# Reading a minibinder's interface with SiaP

The starting design is a 91-residue helical minibinder set against SiaP, a sialic acid-binding periplasmic protein from Pseudomonadota.

Target: MKIDRRSFLVTGVGTVAVAASGMMGAPWVRRAQAAEFSYKVGTDLPASHPLNVRIQQAADAINKETDGRMEIRVFANNQLGGDPDMFAQLRAGALEFFTLSGANALSSLVPKTAITGVGFAFKDYNQVFSALDGELGAHLRGLITKGGLVVQDKVWDNGFRQITNSSRPIKTPGDLQGMKVRVPPGRLWIALFRALSAAPASISFNEVYSSLQTKVVEGQENALAVVDAAKLYEVQKYCSMTSHMWDGFWFLGNRAAWEKLPANIRDITSKHLNAHAMLQRQDVAKLNASLQQALESKGLQFNAPDMNSFREVLQKGGFYTEQKQFFGDEEWALLEKVTGKLA

Starting design: GFEEAVFDLKFLILMGYQQEVSIPSVAKVVKRYLKKAGVKIEEEKIKKLLRDAFEFIAENGYFDDKKLYEKFLEDLYELVREVVERERKKQ

Predicted complex (target, then binder):
Amino acid sequence: MKIDRRSFLVTGVGTVAVAASGMMGAPWVRRAQAAEFSYKVGTDLPASHPLNVRIQQAADAINKETDGRMEIRVFANNQLGGDPDMFAQLRAGALEFFTLSGANALSSLVPKTAITGVGFAFKDYNQVFSALDGELGAHLRGLITKGGLVVQDKVWDNGFRQITNSSRPIKTPGDLQGMKVRVPPGRLWIALFRALSAAPASISFNEVYSSLQTKVVEGQENALAVVDAAKLYEVQKYCSMTSHMWDGFWFLGNRAAWEKLPANIRDITSKHLNAHAMLQRQDVAKLNASLQQALESKGLQFNAPDMNSFREVLQKGGFYTEQKQFFGDEEWALLEKVTGKLA
Amino acid sequence: GFEEAVFDLKFLILMGYQQEVSIPSVAKVVKRYLKKAGVKIEEEKIKKLLRDAFEFIAENGYFDDKKLYEKFLEDLYELVREVVERERKKQ
């Protein structure tokens, strides 16, 4: 049964009108027409993050190419609510667009999207985007669509996660053995770190700094942008560039709102959103490179671990066999087309 | 329909747990969602549901075994459904 949704409710009614004279040469400014379609996108990162910067640029290009007919307003930093609230708004049609992580948050609705977070699967961005711009990505988008959402073709980037700790550089899994590592709540994190013989503990993020400071845990893992923003360099000594999980965003849409758009406006919208996703990926890569240097100047000691040693332990311990059984043979085969044999 | 709303609610609760959102904040989301779905539940009963669900997720939600994880998802669905259905029938 289709829900009839003719208005985009809530704060920030999506139309701005500027009063203007209808005649050239009058001292007045011409009144701007309200956009025919005024849609909102919610995001959960600070406004200055490349995600929001590039979405805004896409929105501007869409507005220009549609001659003002399509307006997209960016609401960054959980301005419209936390991720569950924004997802409820997306499902109800009060929010037309929403960028949401596939590795954890979206997996509560579409469990197989978590496959992109399988530990030590992707070696680098070439593998990530070969998979997600290729057959695996197409398959996962199909599952998201069957879940009742619209999804754009190109994922947006947040980056790879790295391990910090106060004890020693992590070069091989032996250096992780028995180490108390804070991880987010989530089965992928617990499964990975247990398989590496670490001692993972799920601790809420707001307690991470103090837990590291008091040594309740020896280490944690996150993207460098978070290590910098949360000042974890004050309570950590080593950063090992494990790149053990990639994290990024699907650009989601409400189906009814998408279907209201004329076909040509949908095409223009997708073109610019996908083009700017590609630019955003470059921005995040540059950001992560500059953050390593900045964090070194703040006292973190960086090292590059032996990536194959981690995969070997995981393979021999049956971790990839267990993940394959969980995600399914089809999805796993699509992953391995890019990564090579893991299970 | 009712079953679809319960399914979405299970997802909202699980996401709230995974994103480490406070129970009062998730309760407001749940209350708004249920109201739009035609179900009125007192906020304190929603908070109790969330406490019970978050405890259940914390104790049972982290399995490497697919069958156990599927069972966990079914049990979480039934936990939520039982409370919501009981409250809907009072109306």

The binder's first helix lays F11, L12, L14 and M15 across a patch that includes target P84, F87, A88, S108 and L109. Around it, binder D8, E20, R32 and D64 form salt bridges with target R91, R182, D85 and R187, respectively. All structures and mutation effects here are computed rather than measured.

Each mutant alters the binder and is compared with the working design, the best sequence so far.

## 1. Y33R

Q: Would the Y33R mutant lose grip on the target?

A: Yes, its predicted grip loosens sharply. Y33, on helix 2, only grazes target A88, yet with arginine the binder has no reliable placement. So slight a contact does not explain so large a loss.

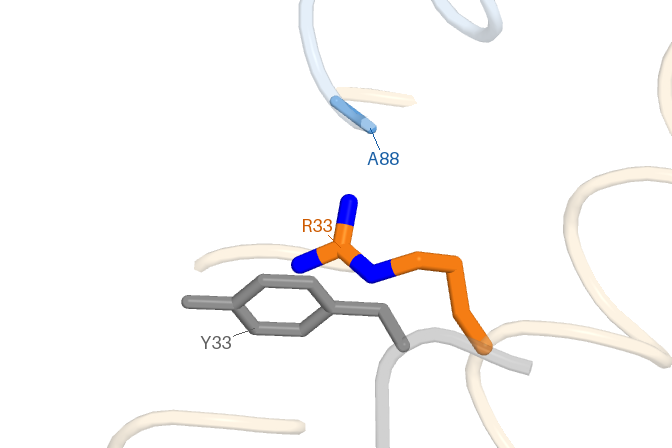
Y33R beside target A88, with the old side chain gray, the new one orange and target residues blue. Each close-up shows one of several predicted models, with close polar atoms joined by dashes; the text counts only contacts that most of the models share.

## 2. F11R

Q: Does F11R leave the target bound more firmly than the working design does?

A: No, far less firmly, by prediction. F11 rests against target S108 and L109, and the mutant finds no convincing fit. This largely nonpolar patch probably cannot accommodate a buried charge.

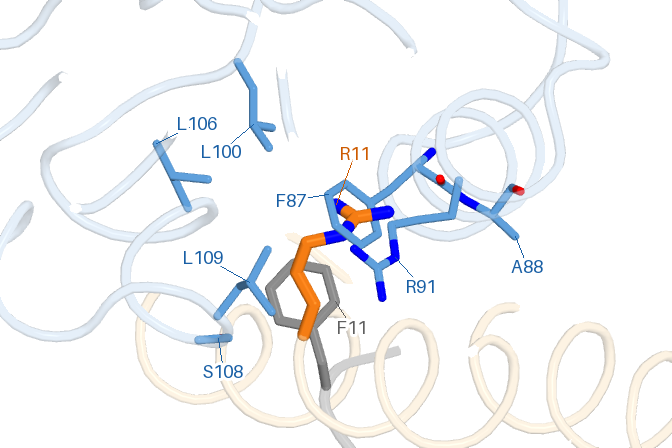
F11R laid onto the earlier design's pose, among target residues including F87, R91, S108 and L109.

## 3. Y62I

Q: Does Y62I compromise binding?

A: Yes, predicted binding suffers. From a binder loop, Y62 lies against target G186 and R187 and hydrogen-bonds to the G186 backbone. Isoleucine keeps no steady contact, presumably because it lacks both the reach and the hydroxyl.

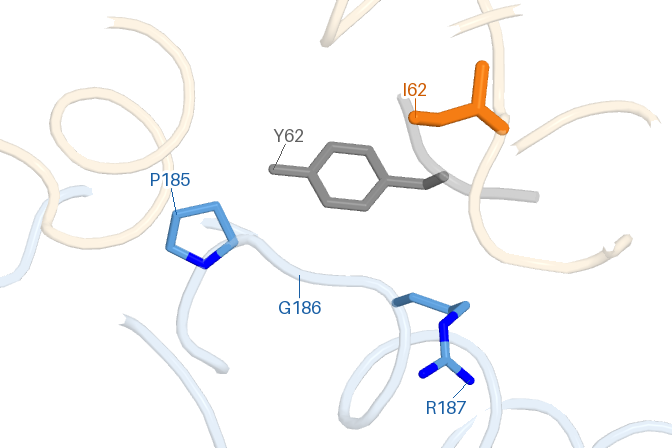
Y62I beside target P185, G186 and R187.

## 4. Q19N

Q: Does the Q19N mutant bind less or more avidly?

A: Much less avidly, as modelled. Q19, on helix 1, touches target A105, whereas the mutant cannot be placed with confidence. Asparagine keeps the amide but is one methylene shorter, suggesting that reach matters here.

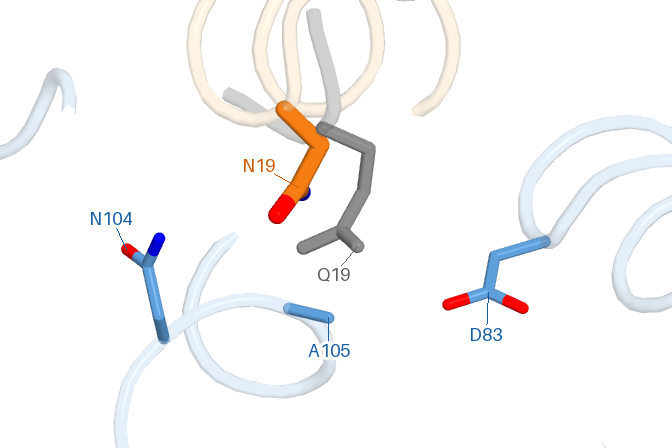
Q19N laid onto the earlier design's pose, near target D83, N104 and A105.

## 5. D64N

Q: Gain, loss or no change from D64N?

A: A large predicted gain. The binder's loop aspartate pairs with target R187 but also sits near the negative E322 of the target. Neutral asparagine hydrogen-bonds to both and rests against E322, so relief from repulsion likely outweighs the lost salt bridge. D64N joins the working design.

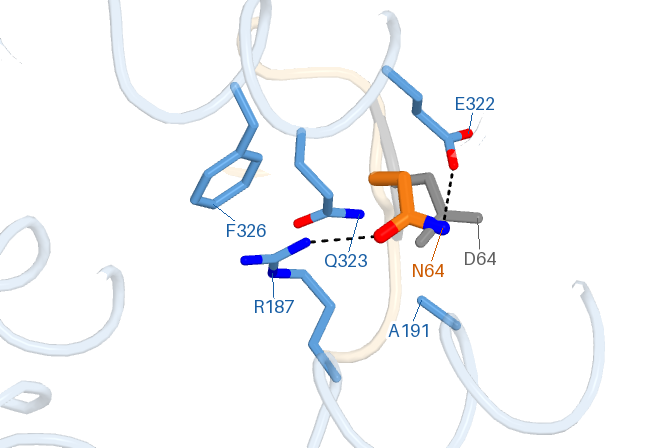
D64N among target R187, A191, E322, Q323 and F326.

## 6. V29G

Q: If the V29G mutant were made, would it lose grip?

A: No, its expected grip stays about the same. V29, on helix 2, leans on target D85, while glycine only brushes that area. New contacts, from binder V26 to target P84 and binder R32 to target A88 and Q89, may compensate. Valine stays.

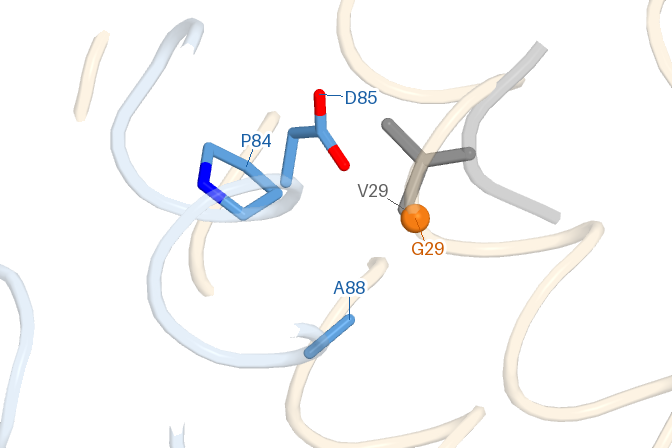
V29G facing target P84, D85 and A88.

## 7. R32K

Q: Is the target held more firmly with R32K?

A: No, far less firmly in the prediction. R32, on helix 2, forms a salt bridge with target D85, and lysine leaves the binder's position uncertain. Charge alone seems insufficient: arginine's longer reach and forked hydrogen-bonding group may be needed.

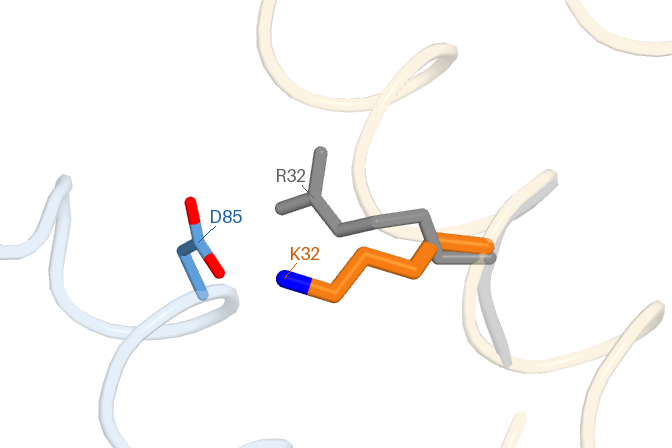
R32K laid onto the earlier design's pose, opposite target D85.

## 8. F11V

Q: Does F11V compromise binding relative to the working design?

A: No, it is a large predicted improvement. Valine touches target F87, S108 and L109, just as phenylalanine does in the working design. Meanwhile, binder M15 gains packing and a backbone hydrogen bond with target S108, and binder Y62 regains its bond to the target G186 backbone. A smaller residue that is still nonpolar may let the helix settle closer. F11V is carried forward.

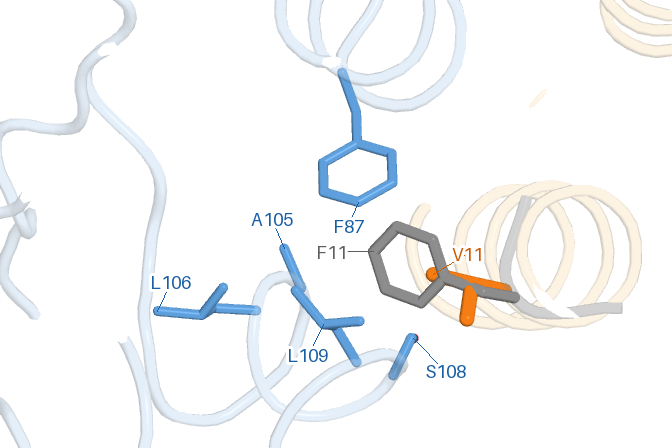
F11V among target F87, A105, L106, S108 and L109.

## 9. V26L

Q: Would you expect V26L to bind less or more avidly?

A: About equally avidly, by computation. V26, on helix 2, has no steady target contact, while leucine reaches target P84. Binder Q19, however, loses a hydrogen bond to the target N104 backbone. The changes may cancel, and valine is retained.

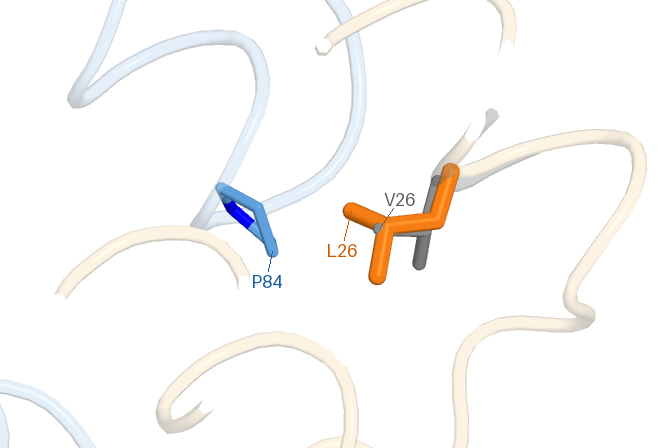
V26L beside target P84.

## 10. Q19Y

Q: Gain, loss or no change from Q19Y?

A: A predicted loss. Binder Q19 now touches target A105 and hydrogen-bonds to the backbones of target N104 and M1, the latter through its own backbone. Tyrosine keeps the A105 contact but trades those bonds for one to target D83. Binder E20 gains contact with target S204, but binder M15 loses its packing against target D83 and its bond to target S108. The ring may be too bulky where asparagine is too short.

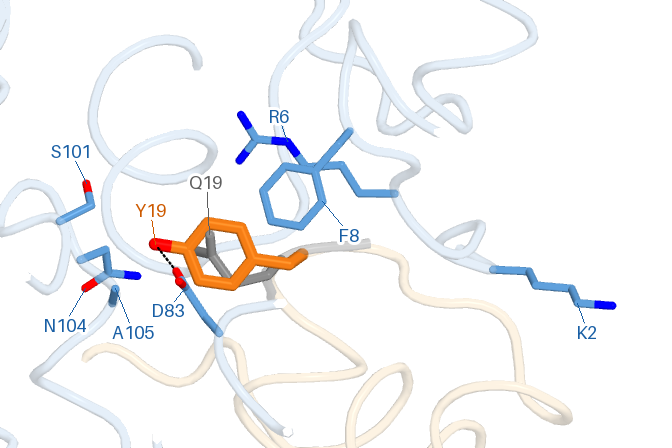
Q19Y among target residues including D83, S101, N104 and A105.

## 11. K36A

Q: Would K36A loosen the binder's grip?

A: No, the modelled grip is essentially unchanged. K36, on helix 2, merely skims target A92, and alanine makes no lasting contact, so there is apparently little to lose. The working design keeps lysine.

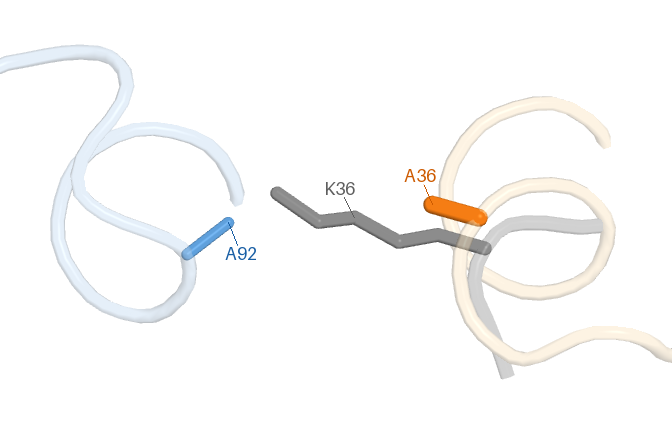
K36A near target A92.

## 12. L12I

Q: What about L12I: is the target bound more firmly?

A: Yes, more firmly, as predicted. On helix 1, leucine meets target P84, F87 and A88, while isoleucine keeps only the last two. The contacts do not explain the gain, though branching nearer the backbone may fit this surface better. L12I enters the working design.

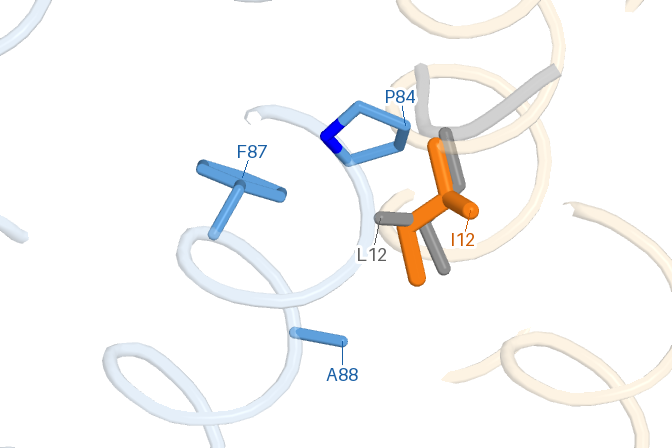
L12I against target P84, F87 and A88.

## 13. L14A

Q: Does L14A compromise binding?

A: Yes, it weakens predicted binding. L14, on helix 1, covers target S108, which alanine hardly reaches. Binder M15 also loses its backbone bond to that serine, although binder Q18 gains contact with target N104. Alanine is probably too small here.

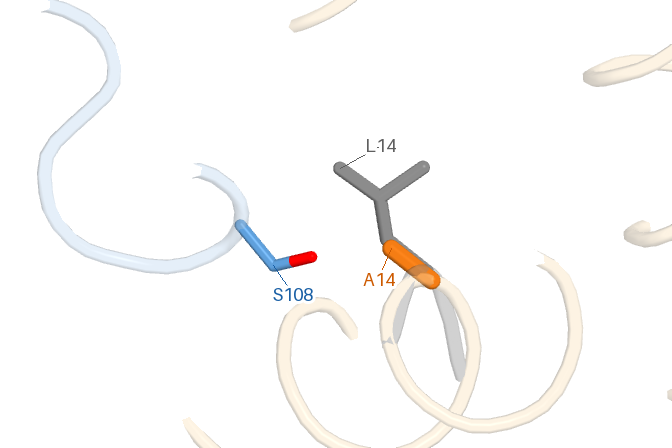
L14A beside target S108.

## 14. L14Y

Q: Can you say whether L14Y binds less or more avidly?

A: About as avidly, in the prediction. Tyrosine, like leucine, lies against target S108. Binder M15 again loses its backbone bond, which suggests that alanine's cost comes more from missing packing than from that bond. Leucine remains.

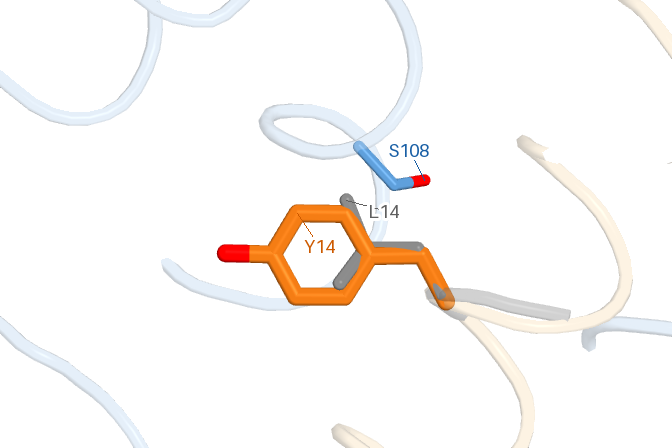
L14Y beside target S108.

## 15. R32H

Q: Gain, loss or no change from R32H?

A: A large predicted loss. Without the arginine that bridges to target D85, no dependable complex emerges. Histidine is shorter and mostly neutral, and together with the lysine result this points to a need for both arginine's charge and its shape.

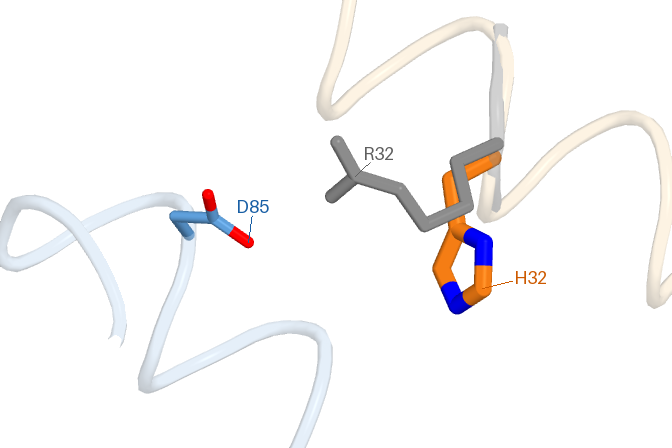
R32H laid onto the earlier design's pose, opposite target D85.

## 16. V11F

Q: If V11F restored the phenylalanine, would the binder lose grip?

A: Yes, its predicted grip loosens. Valine touches target F87, S108 and L109, but phenylalanine here misses F87. Binder F7 also loses contact with target L109, and binder M15 loses its packing and backbone bond with target S108. The ring again seems to hold its neighbours away, now with isoleucine at position 12.

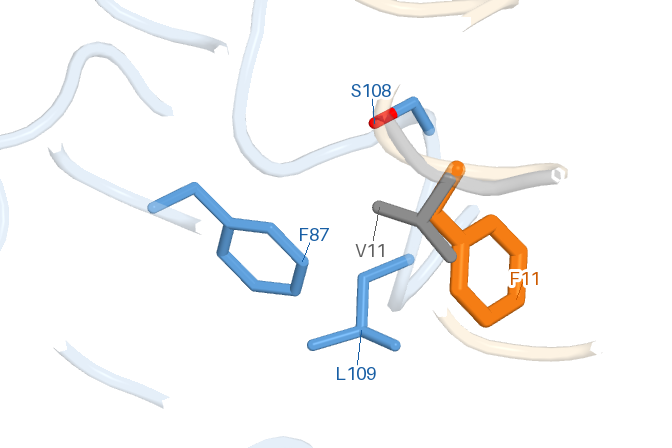
V11F against target F87, S108 and L109.

## What SiaP wants from a binder

The best design overall is F11V/L12I/D64N, with a confidently modelled interface and far better predicted binding than the start.

Final design: GFEEAVFDLKVIILMGYQQEVSIPSVAKVVKRYLKKAGVKIEEEKIKKLLRDAFEFIAENGYFNDKKLYEKFLEDLYELVREVVERERKKQ

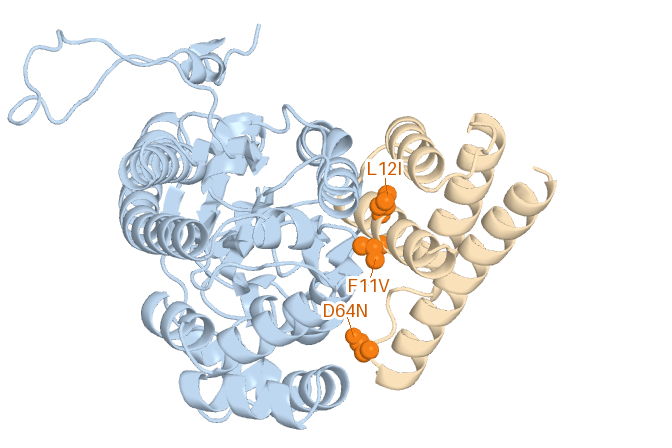
The whole final complex, with the target pale blue, the binder pale orange and the side chains of F11V/L12I/D64N as orange spheres.

The predictions favor compact, branched, nonpolar side chains on helix 1 against target F87, A88 and L109: valine at binder position 11 and isoleucine at 12. Position 14 appears to need enough bulk to cover target S108, as leucine or tyrosine provides.

Around that core, they favor binder Q19 beside target A105, binder R32 opposite target D85, binder Y62 against the target G186 backbone, and a neutral amide at binder position 64 between target R187 and E322. Binder D8, M15 and E20 also make contacts, but their preferences are untested, while positions 26, 29 and 36 tolerate the mutations tried.

The predictions argue against arginine at binder positions 11 or 33, phenylalanine at 11, alanine at 14, asparagine or tyrosine at 19, lysine or histidine at 32, isoleucine at 62, and a negative charge beside target E322.